# A helical minibinder against a cupin domain

The target is an (S)-ureidoglycine aminohydrolase cupin domain-containing protein from Pseudomonadota, or possibly one domain of it.

Target sequence: MQTISFSNPPASQTQRRLADLPDRVVEGDPNHVTEIQYESPDKSLLAGSWTSTPGKWHAFTERDEFCFIVYGHCRLISDTGESNTYKGGDAFLIPNGFKGYWEVLEETRKHFVIRQY

Starting minibinder, 71 residues: QESLEDLSEEDQEIARELERLARQFQEALAQGRLTPEMAQEYIRAYKRYQKRLKPTKELDEIAVEAVLIGQ

Computed backbone of the complex, before any changes:
């Protein structure tokens, strides 16, 4: 058994234009490329990377998500109006139950770990 | 014989529910109607299913996509 590097080739990669989802996009035309490095057998833990073009969209979650920003400039904006801005080198956790928005100001890449409840 | 008929009534219900939600997920995605709520509904049914039955590769792939769609 070995550690899993985020520099490894991904096990899978998907692309999603958020405008293809109903009522998700608030501003811009964000496109997500998501790379998966690890899936636990029961899929309750996922780890990988994600790259987004600029935009703003509704974020809803029933999971915890750790994020490390590799490069870029983004915000997490809560329903209550609190806003936190992140750039390359920053790390944060989106706790289960967060409701609000992602806003990506410049192309942004993150490494993530999702714990799905 | 269908493998579903060999399961308990409870397991049959769990399997039918997940298969229905998988079709709903895929149809909604193809039609541009997939919501985070639909994805979360699939994930909940998937977790009940995997506690009792082994998911197919397709069902696993939908579960991963459902988790990621919330990003």
């Amino acid at each position: 058994m070995q550690t899993i590097s985020f520099s490894n080739p991904p096990a899978s990669q998907t692309q999603r234009r958020l405008a293809d989802l109903p009522d998700r996009v608030v501003e811009g035309d964000p496109n997500h490329v998501t790379e998966i490095q690890y899936e636990s057998p029961d899929k309750s833990l996922l780890a990988g990377s994600w790259t987004s073009t600029p935009g703003k969209w509704h974020a809803f979650t029933e999971r915890d998500e750790f994020c490390f920003i590799v490069y870029g400039h983004c915000r997490l904006i809560s329903d209550t109006g609190e806003s936190n801005t992140y750039k390359g080198g920053d790390a944060f956790l989106i706790p289960n139950g967060f409701k609000g928005y992602w806003e990506v100001l410049e192309e942004t890449r993150k490494h993530f770990v999702i714990r799905q409840y | 014989q269908e493998s579903l008929e060999d399961l308990s009534e409870e397991d049959q219900e769990i399997a039918r529910e997940l298969e229905r939600l998988a079709r709903q997920f895929q149809e909604a995605l193809a039609q541009g109607r997939l919501t985070p709520e639909m994805a979360q509904e699939y994930i909940r049914a998937y977790k009940r299913y995997q506690k009792r039955l082994k998911p197919t590769k397709e069902l696993d792939e939908i579960a991963v996509e459902a988790v990621l769609i919330g990003q």

The site centers on a hydrophobic strand surface formed by the target's Ile36, Leu46, Trp50, Phe112 and Ile114. Around it lie Phe60 and charged residues, including Arg16, Asp20, Lys43 and Glu62. The binder lays its third helix across the center and its second along the bordering loops.

All structures and outcomes here come from computed predictions of the interface, not from measurement. Mutations always refer to the binder.

## 1. Arg44His, Ala63Phe, Ile69Leu and Gly70Trp

Initially, Arg44 forms a salt bridge with the target's Glu62, and Ala63 has no steady partner. Ile69 touches target Arg16 and Leu21 and, like Gly70, makes a backbone hydrogen bond to target Arg24. The set is predicted to strengthen binding and is kept.

Phe63 now meets the target's Lys43 and Gln116, and Trp70 covers its Leu21 and Arg24. His44 hydrogen-bonds to Glu62, while Leu69 gives up Leu21. The added aromatic surface may explain the gain, though no mutation is isolated.

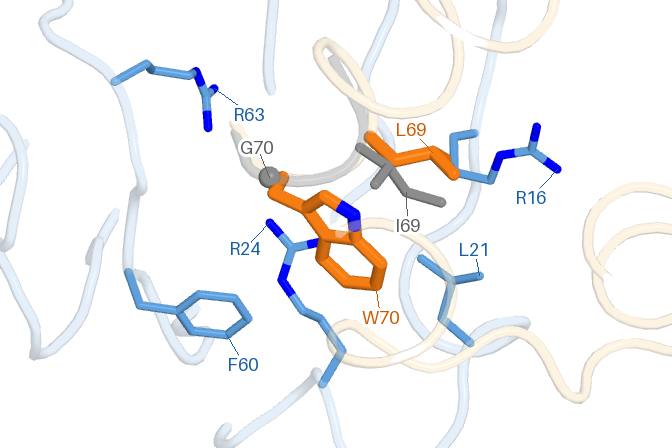
Ile69Leu and Gly70Trp, with old side chains gray, new ones orange, and target residues including Arg16, Leu21 and Arg24 blue. Only one of the repeated predictions is pictured each time, with dashes for its possible hydrogen bonds; the description keeps to bonds found in a majority of the models.

## 2. Glu65Lys

Glu65, on the third helix, pairs with the target's Arg16. With lysine, computed binding goes down. The salt bridge disappears, and a positive charge probably makes a poor neighbor for arginine.

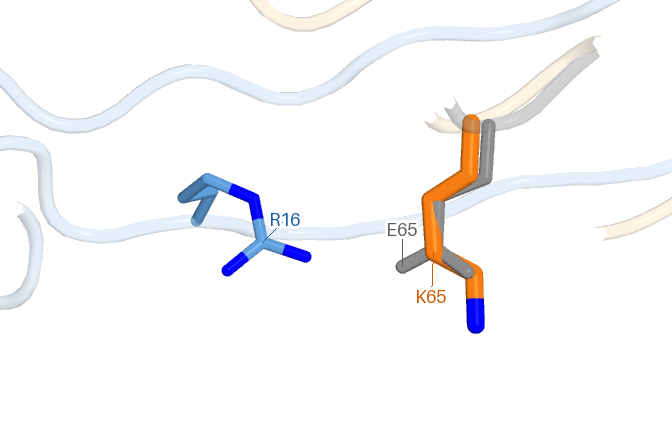
Glu65Lys beside target Arg16.

## 3. Val67Glu

Val67 rests against the target's Leu46, Ile114 and Gln116. The mutant comes out far behind in the prediction. Glutamate gains a salt bridge to target Arg63 but leaves Leu46 and Ile114, suggesting that an ion pair cannot replace nonpolar packing here.

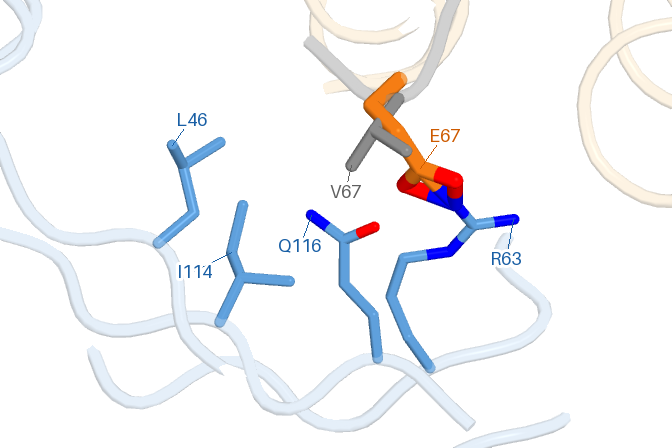
Val67Glu among target Leu46, Arg63, Ile114 and Gln116.

## 4. Leu29Ile, Arg33Ser, Gln50Arg and Gln71Tyr

Leu29 contacts the target's Arg16, Arg33 grazes its Pro22, and Gln50 hydrogen-bonds to its Asp42 backbone. The terminal Gln71 sits against target Trp50, Phe112 and Ile114 and hydrogen-bonds to target Glu65. Predicted affinity is much lower with these mutations.

Tyr71 loses that hydrogen bond along with the Trp50 and Phe112 contacts. Its ring may fit the pocket poorly, although the other mutations could contribute.

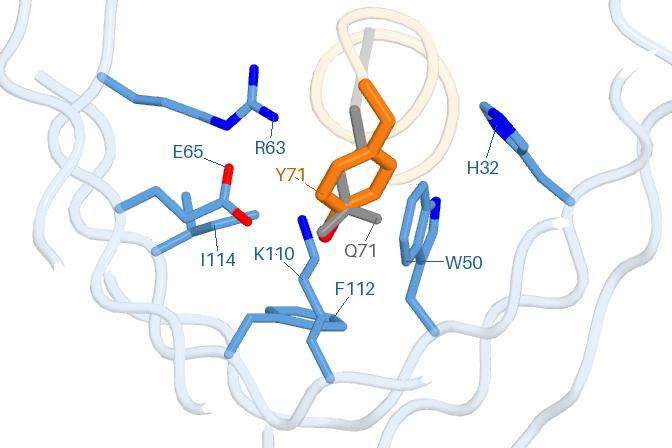
Gln71Tyr with target residues including Trp50, Glu65, Phe112 and Ile114.

## 5. Asp60Glu, Val67Ile and Leu68His

Asp60 touches the target's Lys43. Val67 and Leu68 cover the hydrophobic center, the leucine reaching target Thr34, Ile36, Leu46 and Phe112. The variant greatly underperforms in silico.

The binder can no longer be placed reliably, so its contacts offer no explanation. Burying a polar histidine is one plausible cause.

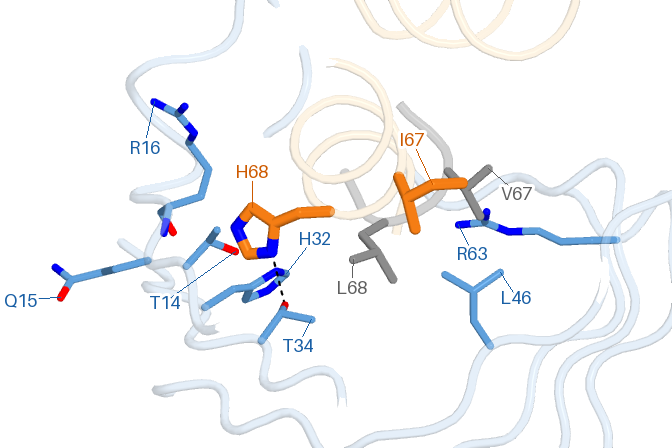
Leu68His and Val67Ile near target Arg16, Thr34, Leu46 and Arg63.

## 6. Lys47Glu

Lys47, on the second helix, lies against the target's Tyr117. Reversing its charge is predicted to weaken binding sharply. Glu47 finds no lasting partner, and elsewhere binder Asp60 sits close to target Glu39. Lost packing and less favorable electrostatics may both matter.

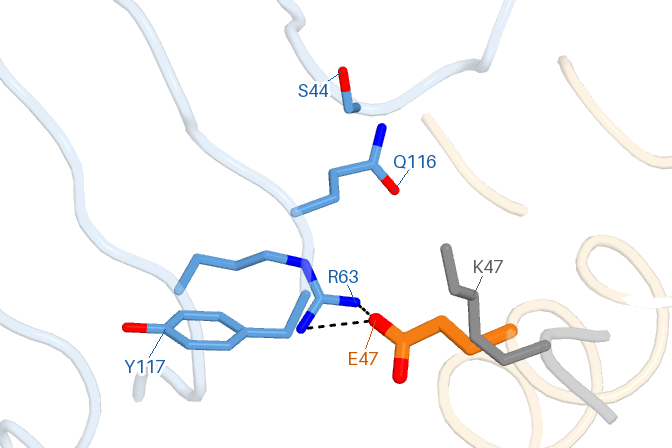
Lys47Glu near target Gln116 and Tyr117.

## 7. Gln50Met, Glu65Gln and Leu68Phe

Gln50 bonds to the target's Asp42 backbone, Glu65 pairs with its Arg16, and Leu68 occupies its hydrophobic center. Computed binding goes down steeply.

Both polar interactions vanish. Phe68 additionally reaches target Ile114, but binder Val64 loses target Leu46, so the larger ring may unseat the helix. These effects cannot be separated.

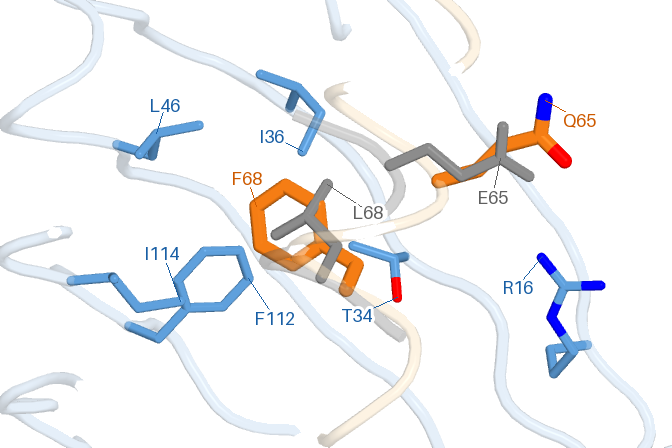
Leu68Phe and Glu65Gln with target Arg16, Ile36, Leu46, Phe112 and Ile114.

## 8. Gly32Lys

Gly32, in the loop after the first helix, only skims the target's Asp20 and Pro22. Lysine comes out ahead in the prediction and joins the best design so far. It lies against Asp20 and forms a salt bridge, the likely source of the gain.

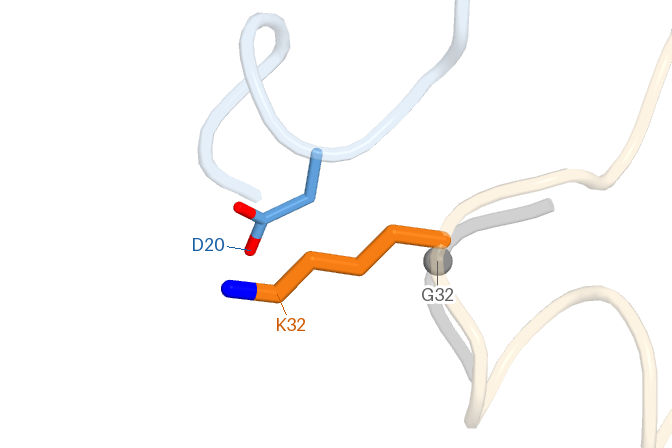
Gly32Lys beside target Asp20.

## 9. Phe63Glu

Phe63 leans on the target's Lys43 and Gln116. With glutamate, predicted affinity is far lower. Glu63 makes a salt bridge to Lys43 and a hydrogen bond to Gln116, but also approaches target Glu39. Repulsion and lost aromatic packing probably outweigh the new bonds.

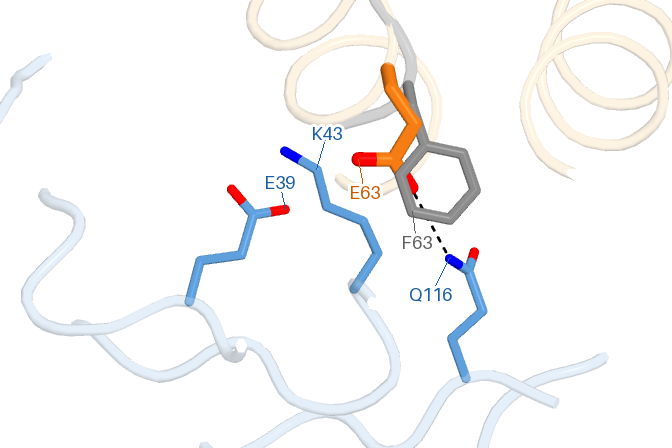
Phe63Glu among target Glu39, Lys43 and Gln116.

## 10. Gln40Lys, Ile43Asn, Leu68Phe and Trp70Tyr

Gln40 touches the target's Glu62, Ile43 brushes its Gln116, Leu68 covers its center, and Trp70 currently rests on its Phe60. The combination falls well behind in the prediction.

Lys40 gains a salt bridge to Glu62 and Tyr70 retains Phe60, but binder positions 64 and 68 both lose target Leu46. As in trial 7, suspicion falls on Phe68 without proof.

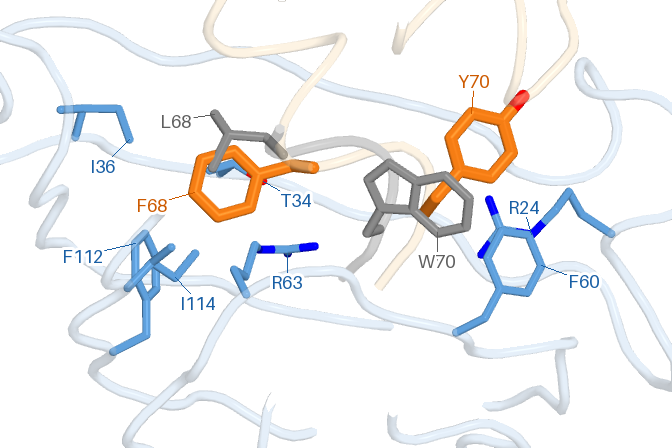
Leu68Phe and Trp70Tyr with target Ile36, Phe60, Phe112 and Ile114.

## 11. Lys32Asp, Arg33Phe, Leu34Met and Val64Trp

Lys32 pairs with the target's Asp20, Arg33 and Leu34 graze its Pro22, and Val64 contacts its Leu46. These mutations are predicted to weaken binding greatly.

The Asp20 bridge is lost. Trp64 reaches target Glu39, Lys43 and Leu46, while binder Val67 loses target Ile114. Charge reversal and crowding are both plausible causes.

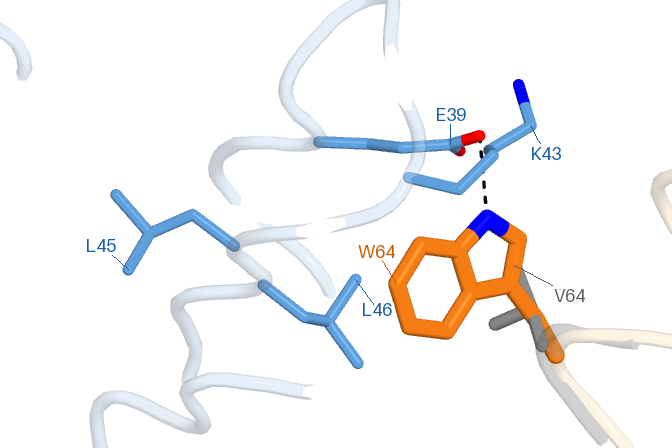
Val64Trp beside target Glu39, Lys43 and Leu46.

## 12. Glu61Asp

Glu61, on the third helix, has no steady target partner. Predicted affinity is essentially unchanged, and the mutation is not kept. Asp61 is equally unengaged, which probably explains the tolerance.

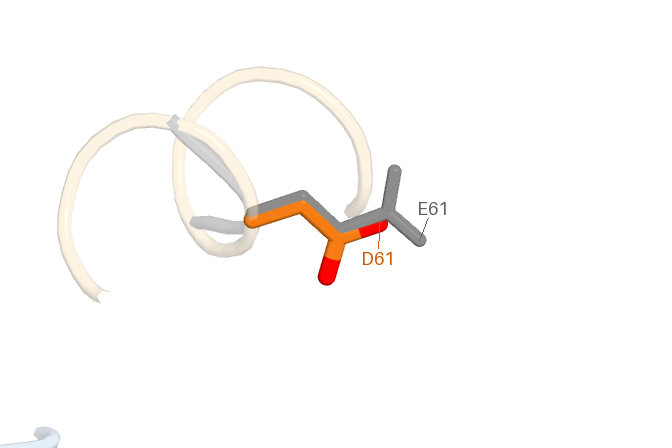
Glu61Asp, with no target residue near enough to draw.

## 13. Pro36Trp, Gln40Arg and Glu65Gln

Pro36 makes no consistent contact at this stage, Gln40 touches the target's Glu62, and Glu65 pairs with its Arg16. Computed binding stays about level, so the best design so far stands.

Trp36 covers target Phe60 and Glu62, and Arg40 forms a salt bridge with Glu62, but the Arg16 bridge is lost. Gains and losses may cancel.

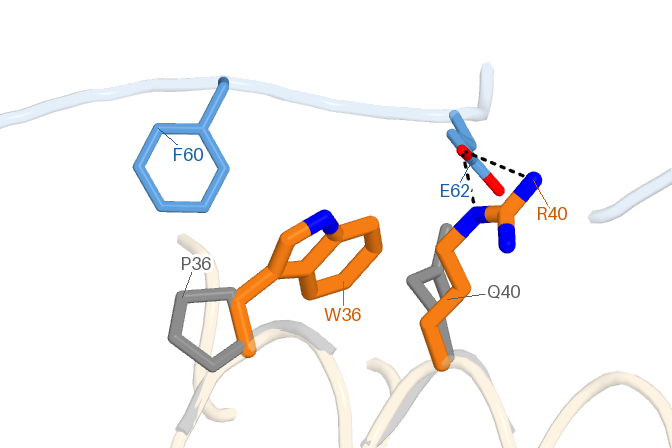
Pro36Trp and Gln40Arg beside target Phe60 and Glu62.

## 14. Ser3Glu, Lys32Gly, Gln40Arg and His44Ser

Ser3 has no stable partner, Lys32 pairs with the target's Asp20, and Gln40 and His44 engage its Glu62. This variant underperforms in silico.

Arg40 again pairs with Glu62, but the Asp20 bridge and the His44 hydrogen bond are gone. Given trial 8, the return to glycine probably explains part of the loss.

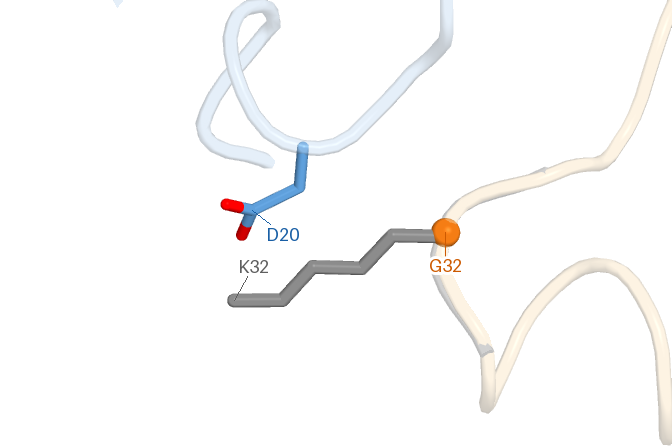
Lys32Gly beside target Asp20.

## 15. Pro36Trp, Gln40Arg and Ile43Arg

Along the second helix, Pro36 is unengaged, Gln40 meets the target's Glu62, and Ile43 only brushes its Gln116. Predicted affinity is higher, and all three mutations are carried forward.

Trp36 lies over target Phe60 and Glu62, and both arginines form salt bridges with Glu62. The advantage over trial 13 could come from Arg43, from retaining binder Glu65, or from both.

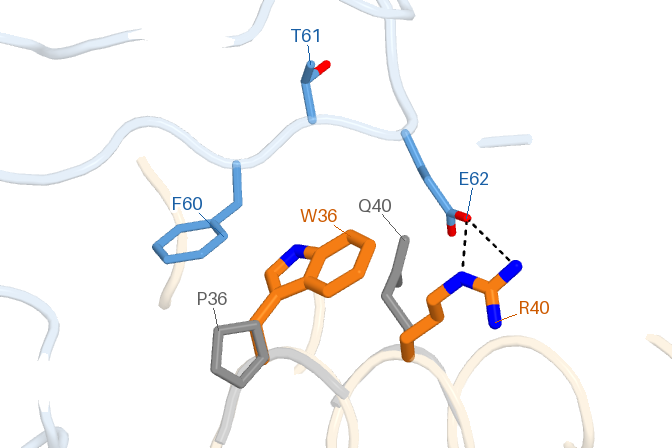
Pro36Trp and Gln40Arg with target Phe60, Thr61 and Glu62.

## 16. Leu29Phe, Leu34Val, Gln50Leu and Asp60Glu

Leu29 contacts the target's Arg16, Leu34 skims its Leu21 and Pro22, Gln50 bonds to its Asp42 backbone, and Asp60 touches its Lys43. Computed binding drops markedly.

Glu60 gains a salt bridge to Lys43, but Phe29 leaves Arg16, Leu50 loses the hydrogen bond, and binder Leu68 loses target Phe112. These scattered losses may add up.

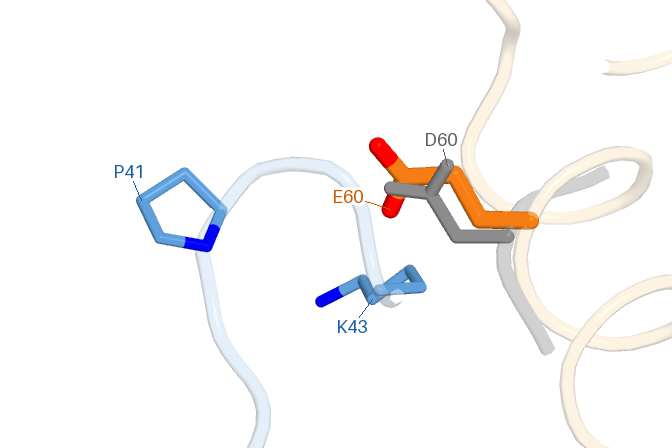
Asp60Glu near target Pro41 and Lys43.

## What this target wants from a binder

The best design overall comes from trial 15 and includes the mutations of trials 1 and 8. Its interface is confidently modelled, and its predicted binding is far stronger than that of the starting design.

Final sequence: QESLEDLSEEDQEIARELERLARQFQEALAQKRLTWEMAREYRHAYKRYQKRLKPTKELDEIFVEAVLLWQ

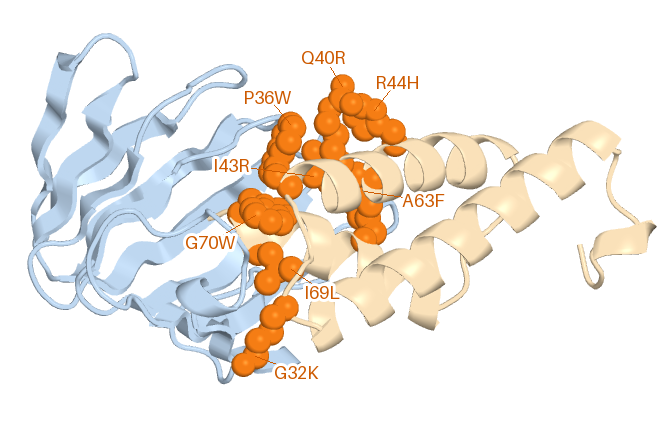
The final complex, with the target pale blue, the binder pale orange, and side chains that differ from the start as orange spheres.

At the center, the predictions favor aliphatic side chains of moderate size: binder Val64, Val67 and Leu68 over the target's Leu46 and its neighbors. Aromatic residues suit the flanks, with binder Phe63 against target Lys43, and binder Trp36 and Trp70 against target Phe60, although each arrives with other mutations.

At the rim, they favor complementary charges and hydrogen bonds. Binder Lys32 pairs with target Asp20, binder Glu65 pairs with target Arg16, and binder Arg40, Arg43 and His44 surround target Glu62. The binder's Gln50 and Gln71 hydrogen-bond to the target's Asp42 backbone and Glu65, respectively.

The predictions disfavor glutamate at binder positions 47, 63 and 67, and lysine at 65. Combined mutations also cast doubt on rings at 64, 68 and 71. In these models, a salt bridge tends to help when it adds to existing packing and to hurt when it replaces it.